Redesigning a minibinder against a head-tail adaptor protein

The target was a head-tail adaptor protein from Cyclobacteriaceae.

Target sequence: MNVGGFDRLVRIEEVSITRNSYGEEVIEWVEVETVFAEKYDKLNRESFQANQLVASTSTVFTMYFLDGVTERMRLVDLDTNVIYQIEGIKEVGYREGLQLLTFTKDRFSNE

Starting binder: SLEKMFKVFDKALEKARDDPELAERIAKAVAKNVIALAKIYPSQLEEIKKELKNFSPGSKKQLAKVFEPFHEEEPEDYIKELIEVLKQ

Modelled complex:
Amino acid sequence: MNVGGFDRLVRIEEVSITRNSYGEEVIEWVEVETVFAEKYDKLNRESFQANQLVASTSTVFTMYFLDGVTERMRLVDLDTNVIYQIEGIKEVGYREGLQLLTFTKDRFSNE
Amino acid sequence: SLEKMFKVFDKALEKARDDPELAERIAKAVAKNVIALAKIYPSQLEEIKKELKNFSPGSKKQLAKVFEPFHEEEPEDYIKELIEVLKQ
């Protein structure tokens, strides 16, 4: 774990489902934790599979250990406002850190 | 490096000064990271204290308030030392 590498301010969020005054379900993303994390882009945008160009982006965030983080949560980079979906969670050391394996959707992409 | 990272922390606190809710969230994020670093890497405590001493006076005052509850929950000497530096 890189001691001096936690320089990205991020927010971990979870879904909260409430009902409005009309009885309709309202889905909100609420803060679980705001933390400084290390951000590392693991994969370039392209790979070849079966003679097809497949573009993908994986980003690993490393933070201090926190109980209760799940793959149903998401991460927002507060400097860029890019949203990352959590695909996997790996503990680093014994309760020292977490690595969050994330996937981002291009915010300017049509679909 | 620790110096570069702490510079980012201090700048984030300064940028948030006009938004009290954001400022408190950033201050808690800084405090949690600093406490975690000092716990995991106790040999870094003196360098951590040095970097905290260099924070702006406003940042130090805000962080001292945020550190107090952490020390109450986990009354470790290293957390007390961090609070003492922030109050200088």

All structures and changes in binding described here were computed, not measured.

1. The mutant carrying R25→K, A29→L, A36→L and I40→V, all in helix 2, was predicted to bind far more loosely than the template (the best design so far, initially the starting binder). It could not be placed reliably on the target. A29 had fitted against target T34, V35 and F36, where leucine may have been too bulky, though the other substitutions could also have contributed.

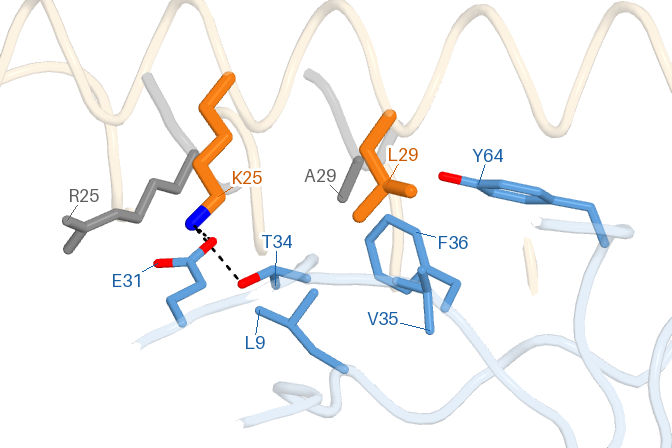
A29→L and R25→K near target E31, T34, V35 and F36, with old side chains gray, new ones orange and target residues blue. Throughout, dashed lines are the polar contacts of just the one model drawn; the text follows the consensus of the predictions, so the two can differ.

2. With V30→I and N33→W in helix 2, the binder was expected to bind much less tightly. No dependable complex emerged. Both original residues had touched target F36, and N33 had hydrogen-bonded to its backbone, an interaction that a large indole would struggle to reproduce.

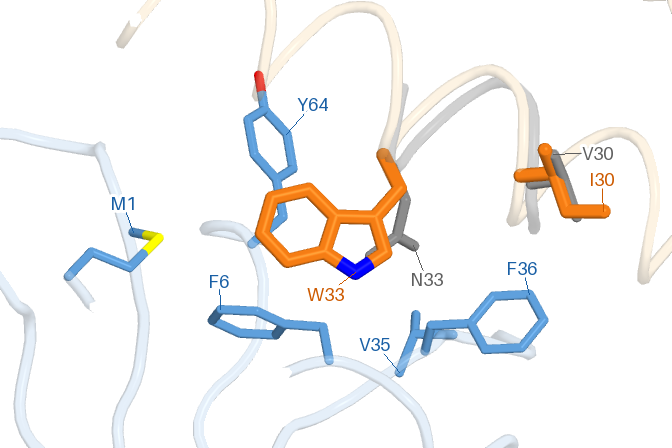
N33→W and V30→I beside target F6, F36 and Y64.

3. The sequence containing M5→Q and V8→R in helix 1 bound much more loosely in the prediction. Q5 hydrogen-bonded to the backbone of target F6 but gave up methionine's contact with target G4, while the new arginine lay against target D7 as valine had. Elsewhere, L37 left target F6 and Y41 lost its backbone hydrogen bond to target M1, perhaps outweighing the gain.

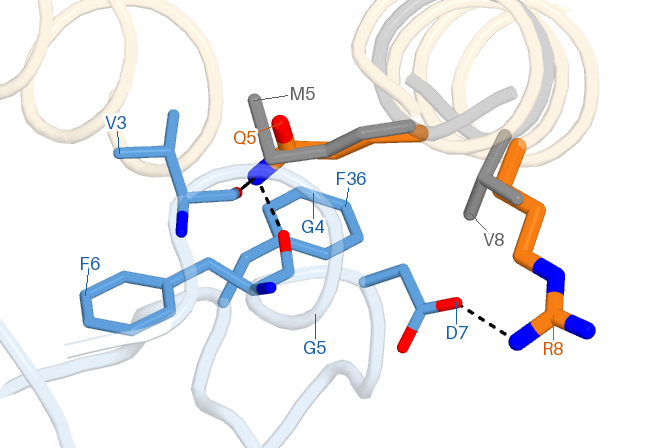
M5→Q and V8→R beside target G4, F6 and D7.

4. M5→L, K32→Y, Y41→F and K53→R together were flagged as probably far looser than the template. Y32 reached the backbone of target F65 but could not keep lysine's salt bridge to target E33. F41, in the loop after helix 2, lacked the hydroxyl that had bonded to target M1. These polar losses seemed the likelier cause, since L5 kept methionine's contacts and position 53, in helix 3, had no steady ones.

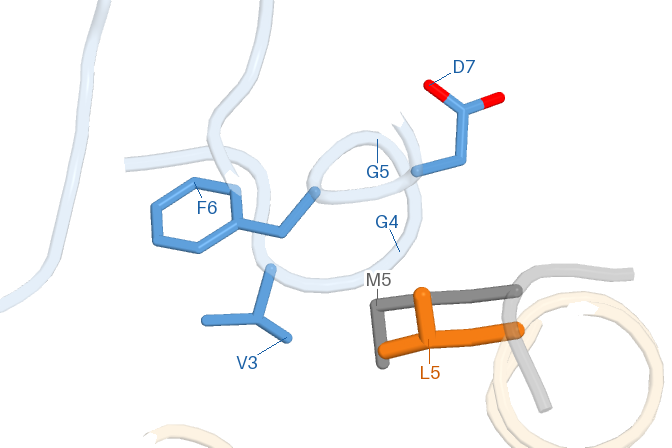
M5→L beside target G4, F6 and D7.

5. With M5→G, R25→N, K32→Q and Y41→R, much weaker binding was expected. The binding mode was left uncertain. The mutant removed the charges that had paired with target E31 and E33, along with the side chain covering target G4 and F6, so several causes were plausible.

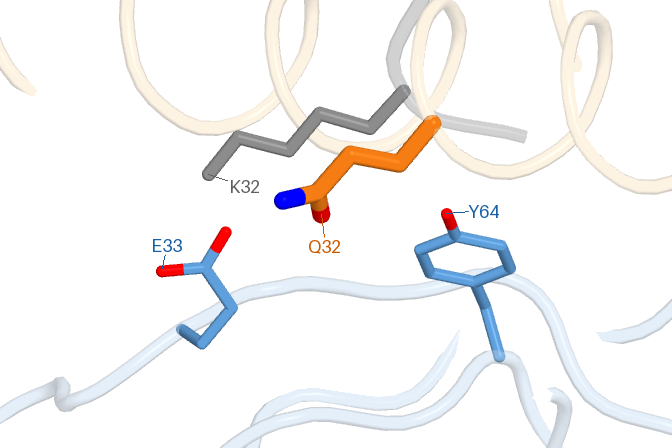
K32→Q near target E33 and Y64.

6. The sequence containing I26→V and I40→L in helix 2 was predicted to bind with about unchanged tightness. The shorter V26 only grazed target L9, against which isoleucine had rested, while L40 kept the contact with target E96. Both swaps preserved hydrophobic character and appeared tolerable, but the template was retained.

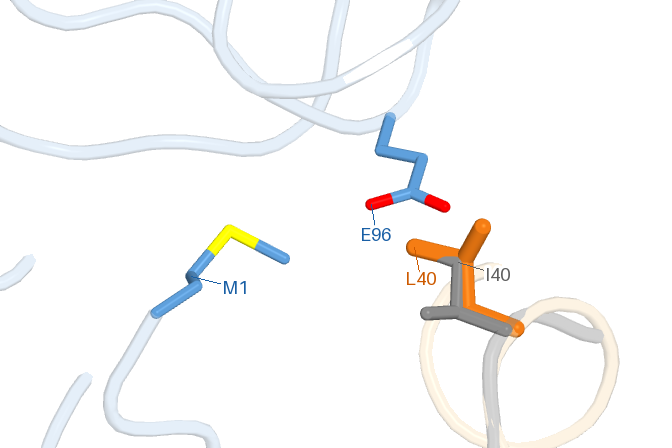
I40→L near target M1 and E96.

7. M5→L with L37→Q was judged probably looser than the template. L5 still met target F6, but Q37 in helix 2 abandoned target V3 and F6 and scarcely reached target Y64. L2 also lost target V3. Nonpolar contact had apparently been surrendered without a firm polar interaction in return.

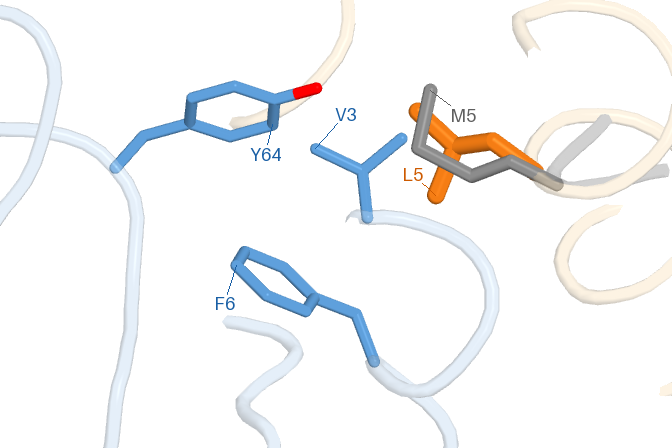
M5→L near target V3, F6 and Y64, with the old binder overlaid on the new pose.

8. With A29→H and K32→A, the binder was expected to bind far less tightly. The modelling found no convincing arrangement. Histidine may have crowded the target strand at T34 to F36, and alanine could not pair with target E33.

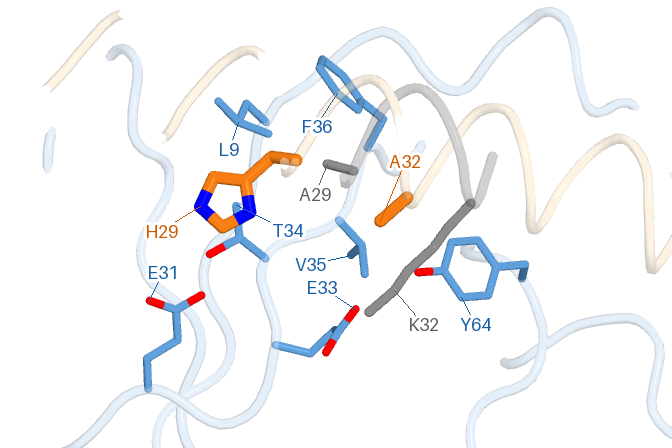
A29→H and K32→A near target E33, T34, V35 and F36.

9. The sequence containing M5→Y and V8→Y was computed to bind much more loosely. Its position on the target was unresolved. Aromatic rings on neighboring turns of helix 1 may have been too large for the surface around target G4, F6 and D7.

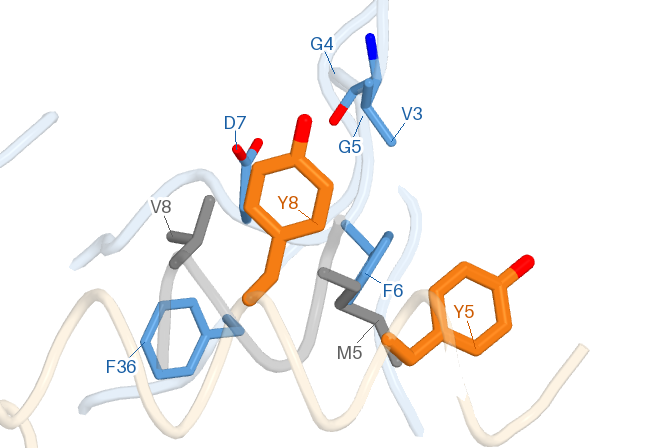
M5→Y and V8→Y near target G4, F6 and D7.

10. The combination of M5→R, K32→H, I40→L and Y41→F was predicted to be far looser than the template. Without a trustworthy complex, the cause remained unclear. It placed a charge beside hydrophobic target F6 and removed the groups that had bonded to target E33 and M1.

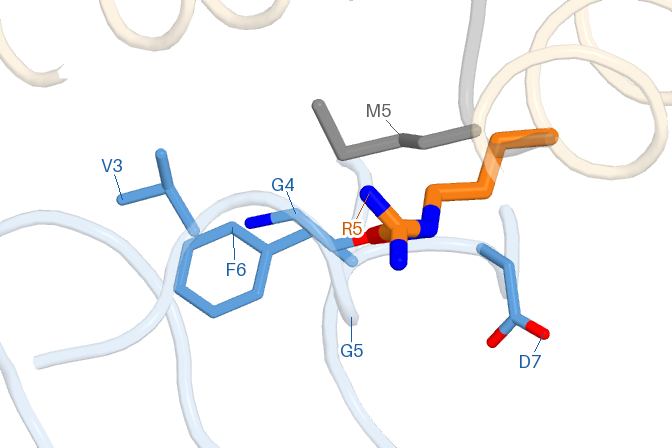
M5→R near target V3, G4 and F6.

11. With A12→H and H71→F, the binder was expected to bind more tightly. In helix 1, A12 had touched only target F36, whereas H12 also reached target L9, suggesting that the ring filled spare room. N33 shifted its packing from target F36 and Y64 to target F6. F71 in helix 4 made no lasting target contact, though an indirect contribution could not be excluded. This mutant became the template.

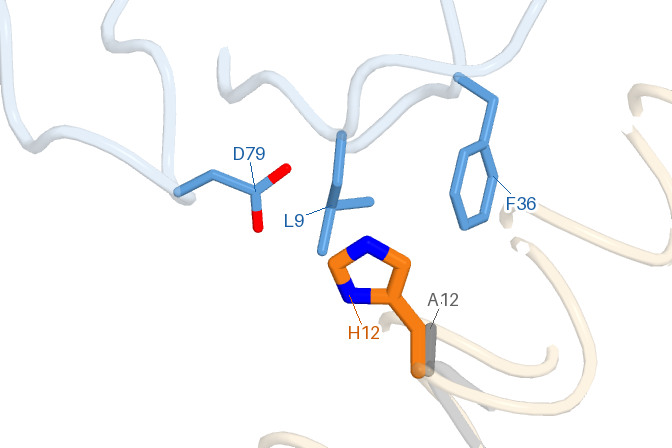
A12→H beside target L9, F36 and D79.

12. The sequence containing S1→A, L37→E, I40→Y and Y41→Q bound far more loosely in the prediction. Position 1 still only brushed target G4. E37 lost leucine's hold on target V3 and F6, and neither Y40 nor Q41 stayed in touch with the target. The end of helix 2 and its loop had largely disengaged, which probably explained the decline.

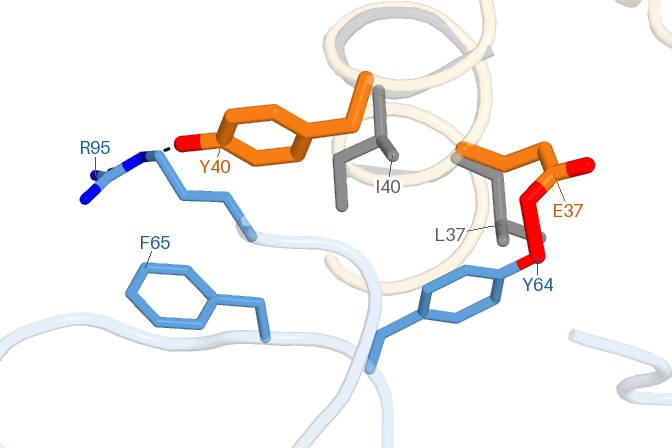
I40→Y and L37→E near target Y64, F65 and R95, with the old binder overlaid on the new pose.

13. H12→F, I26→V, F67→I and I79→K were flagged as probably looser than the template. F12 kept histidine's packing partners, but V26 withdrew from target L9 and F36, and Y41 lost its bond to target M1. Positions 67 and 79, in helices 4 and 5, had no steady target contacts, so any effect there was presumably on the fold.

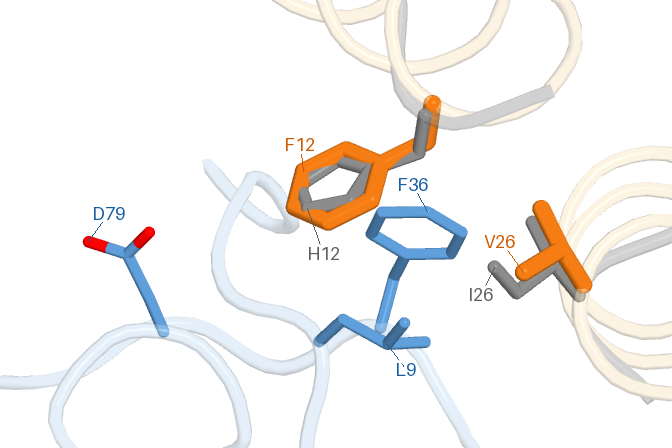
H12→F and I26→V beside target L9, F36 and D79.

14. With N33→W and Y41→R, much weaker binding was expected. W33 lay against target F6 but lost asparagine's hydrogen bond to the backbone of target F36. R41 kept neither tyrosine's packing on target V3 nor its bond to target M1. Larger side chains apparently could not replace these well-placed polar groups.

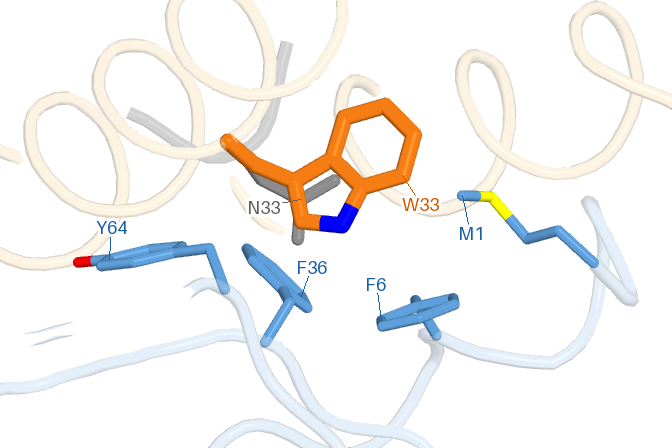
N33→W beside target F6, F36 and Y64.

15. The sequence containing V8→R and R25→F was predicted to bind much more loosely. The new arginine bonded to the backbone of target D7 and formed a salt bridge with target D79, but also approached the like charge of target R8. F25 traded the salt bridge with target E31 for packing on target T34. Repulsion and the lost pairing may have outweighed the gains.

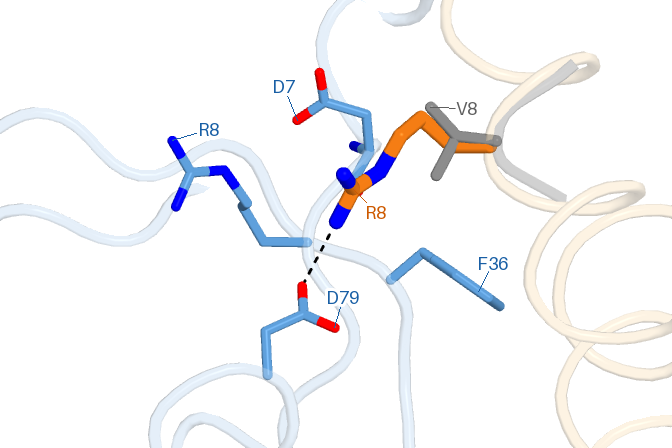
V8→R beside target D7, R8 and D79.

16. R25→Y with L37→I was predicted to be tighter than the template. Y25 gave up the salt bridge but both packed against and hydrogen-bonded to target E31 and T34. Its hydroxyl, absent from the phenylalanine of mutant 15, plausibly suited this polar patch, although the accompanying substitutions differed. I37 preserved contact with target V3 and F6, and S1 gained a backbone hydrogen bond to target G4. Both substitutions were carried forward.

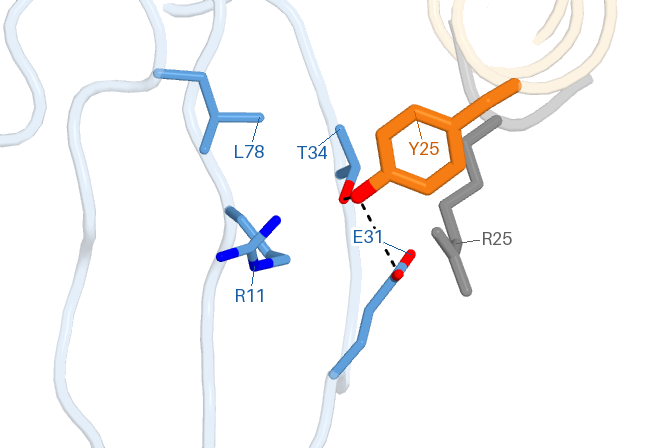
R25→Y near target R11, E31 and T34.

17. With V8→M, I26→V, A29→I and A36→Y, the binder was expected to bind less tightly. M8 stayed on target D7, I29 added target V35, and Y36 bonded to the backbone of target R95 and E96. However, V26 lost touch with the target, Y25 stopped packing on target T34, and K32 on target E33. The added bulk may have unsettled helix 2.

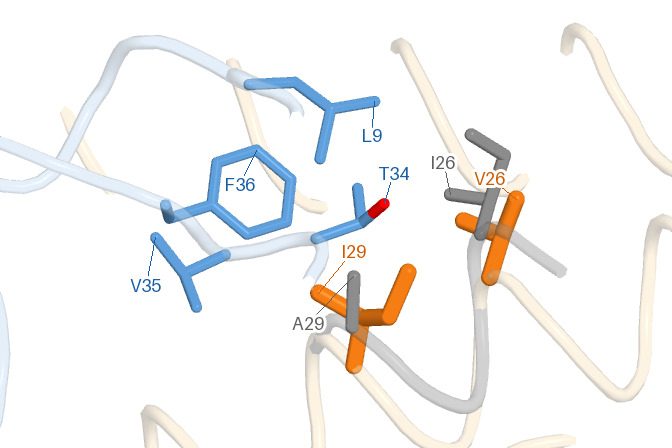
A29→I and I26→V near target L9, T34, V35 and F36.

18. The sequence containing S1→G, V8→L, H12→F and A29→S was computed to bind far more loosely. The binder shifted on the target. L8 gained neighbors, but G1 lost the backbone bond to target G4, and S29 left target F36. F12 also left target F36 and could not make the hydrogen bond to target D79 that H12 showed in this template. The new contacts apparently did not compensate.

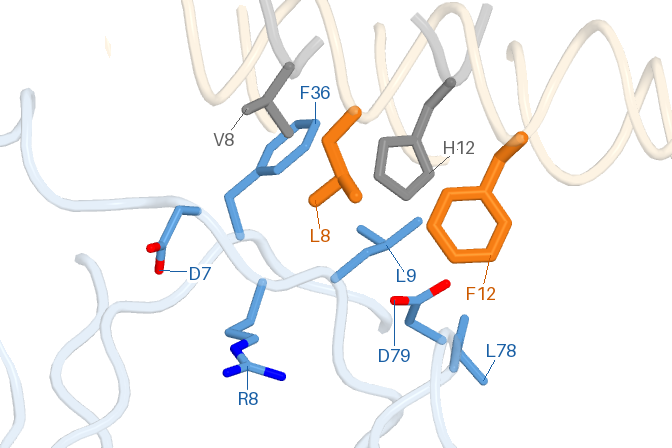
H12→F and V8→L beside target D7, L9, F36 and D79.

19. M5→L, F9→Y, I37→T and I40→L together were predicted to be tighter than the template. Y9 in helix 1 kept phenylalanine's packing on target F36 and added a hydrogen bond to the backbone of target F6. T37 exchanged contact with target V3 and F6 for a hydrogen bond to target Y64, which L40 now also touched. L5 moved from target V3 toward D7, and I26 regained target L9 and F36. The new hydroxyls may have offset the hydrogen bonds lost by S1 and Y25, though neither was tested alone. All four substitutions were kept.

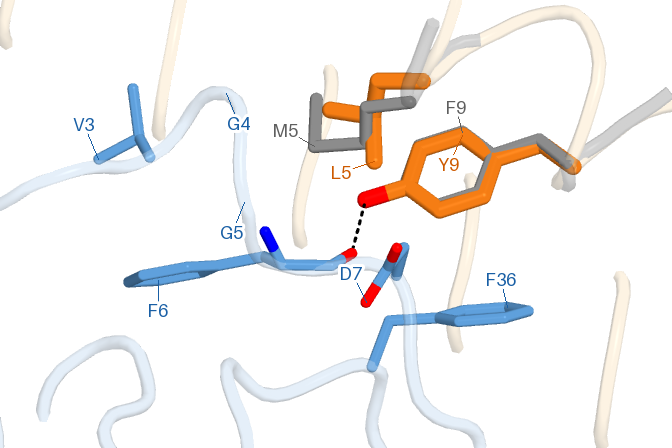
M5→L and F9→Y beside target G4, F6, D7 and F36.

Mutant 19 was the best design overall, with a confidently modelled interface and far tighter predicted binding than the starting binder. It differed from the start by M5→L, F9→Y, A12→H, R25→Y, L37→T, I40→L and H71→F.

Final binder: SLEKLFKVYDKHLEKARDDPELAEYIAKAVAKNVIATAKLYPSQLEEIKKELKNFSPGSKKQLAKVFEPFFEEEPEDYIKELIEVLKQ

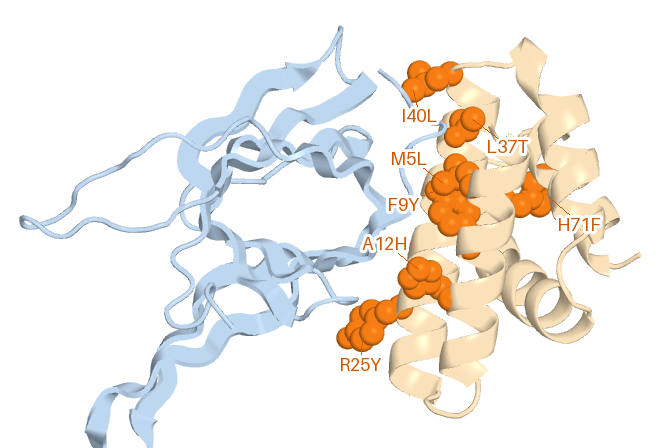
The final complex, with the target pale blue, the binder pale orange and the side chains that differ from the start as orange spheres.

The predictions favored a binder whose first two helices surrounded target F36, using Y9, H12, I26, A29 and V30, with N33 bonded to its backbone. Around this center they favored side chains combining packing with a hydrogen bond: tyrosine at 9 for target F6 and histidine at 12 for target D79. Tyrosine at 25 suited target E31 and T34, and lysine at 32 supplied the charge for target E33. Target Y64 was met by A36, L40 and the hydroxyl of T37. Target residues V3 to D7 were covered by leucine or methionine at 5, valine at 8 and tyrosine at 41.

The predictions disfavored mutants that enlarged V8 or A29, replaced K32, N33 or Y41, put phenylalanine at 12, or put glutamine or glutamate at 37. Because substitutions always came in groups, these preferences remained inferences. M5→L, for example, appeared in two mutants predicted to bind more weakly before it appeared in the best one.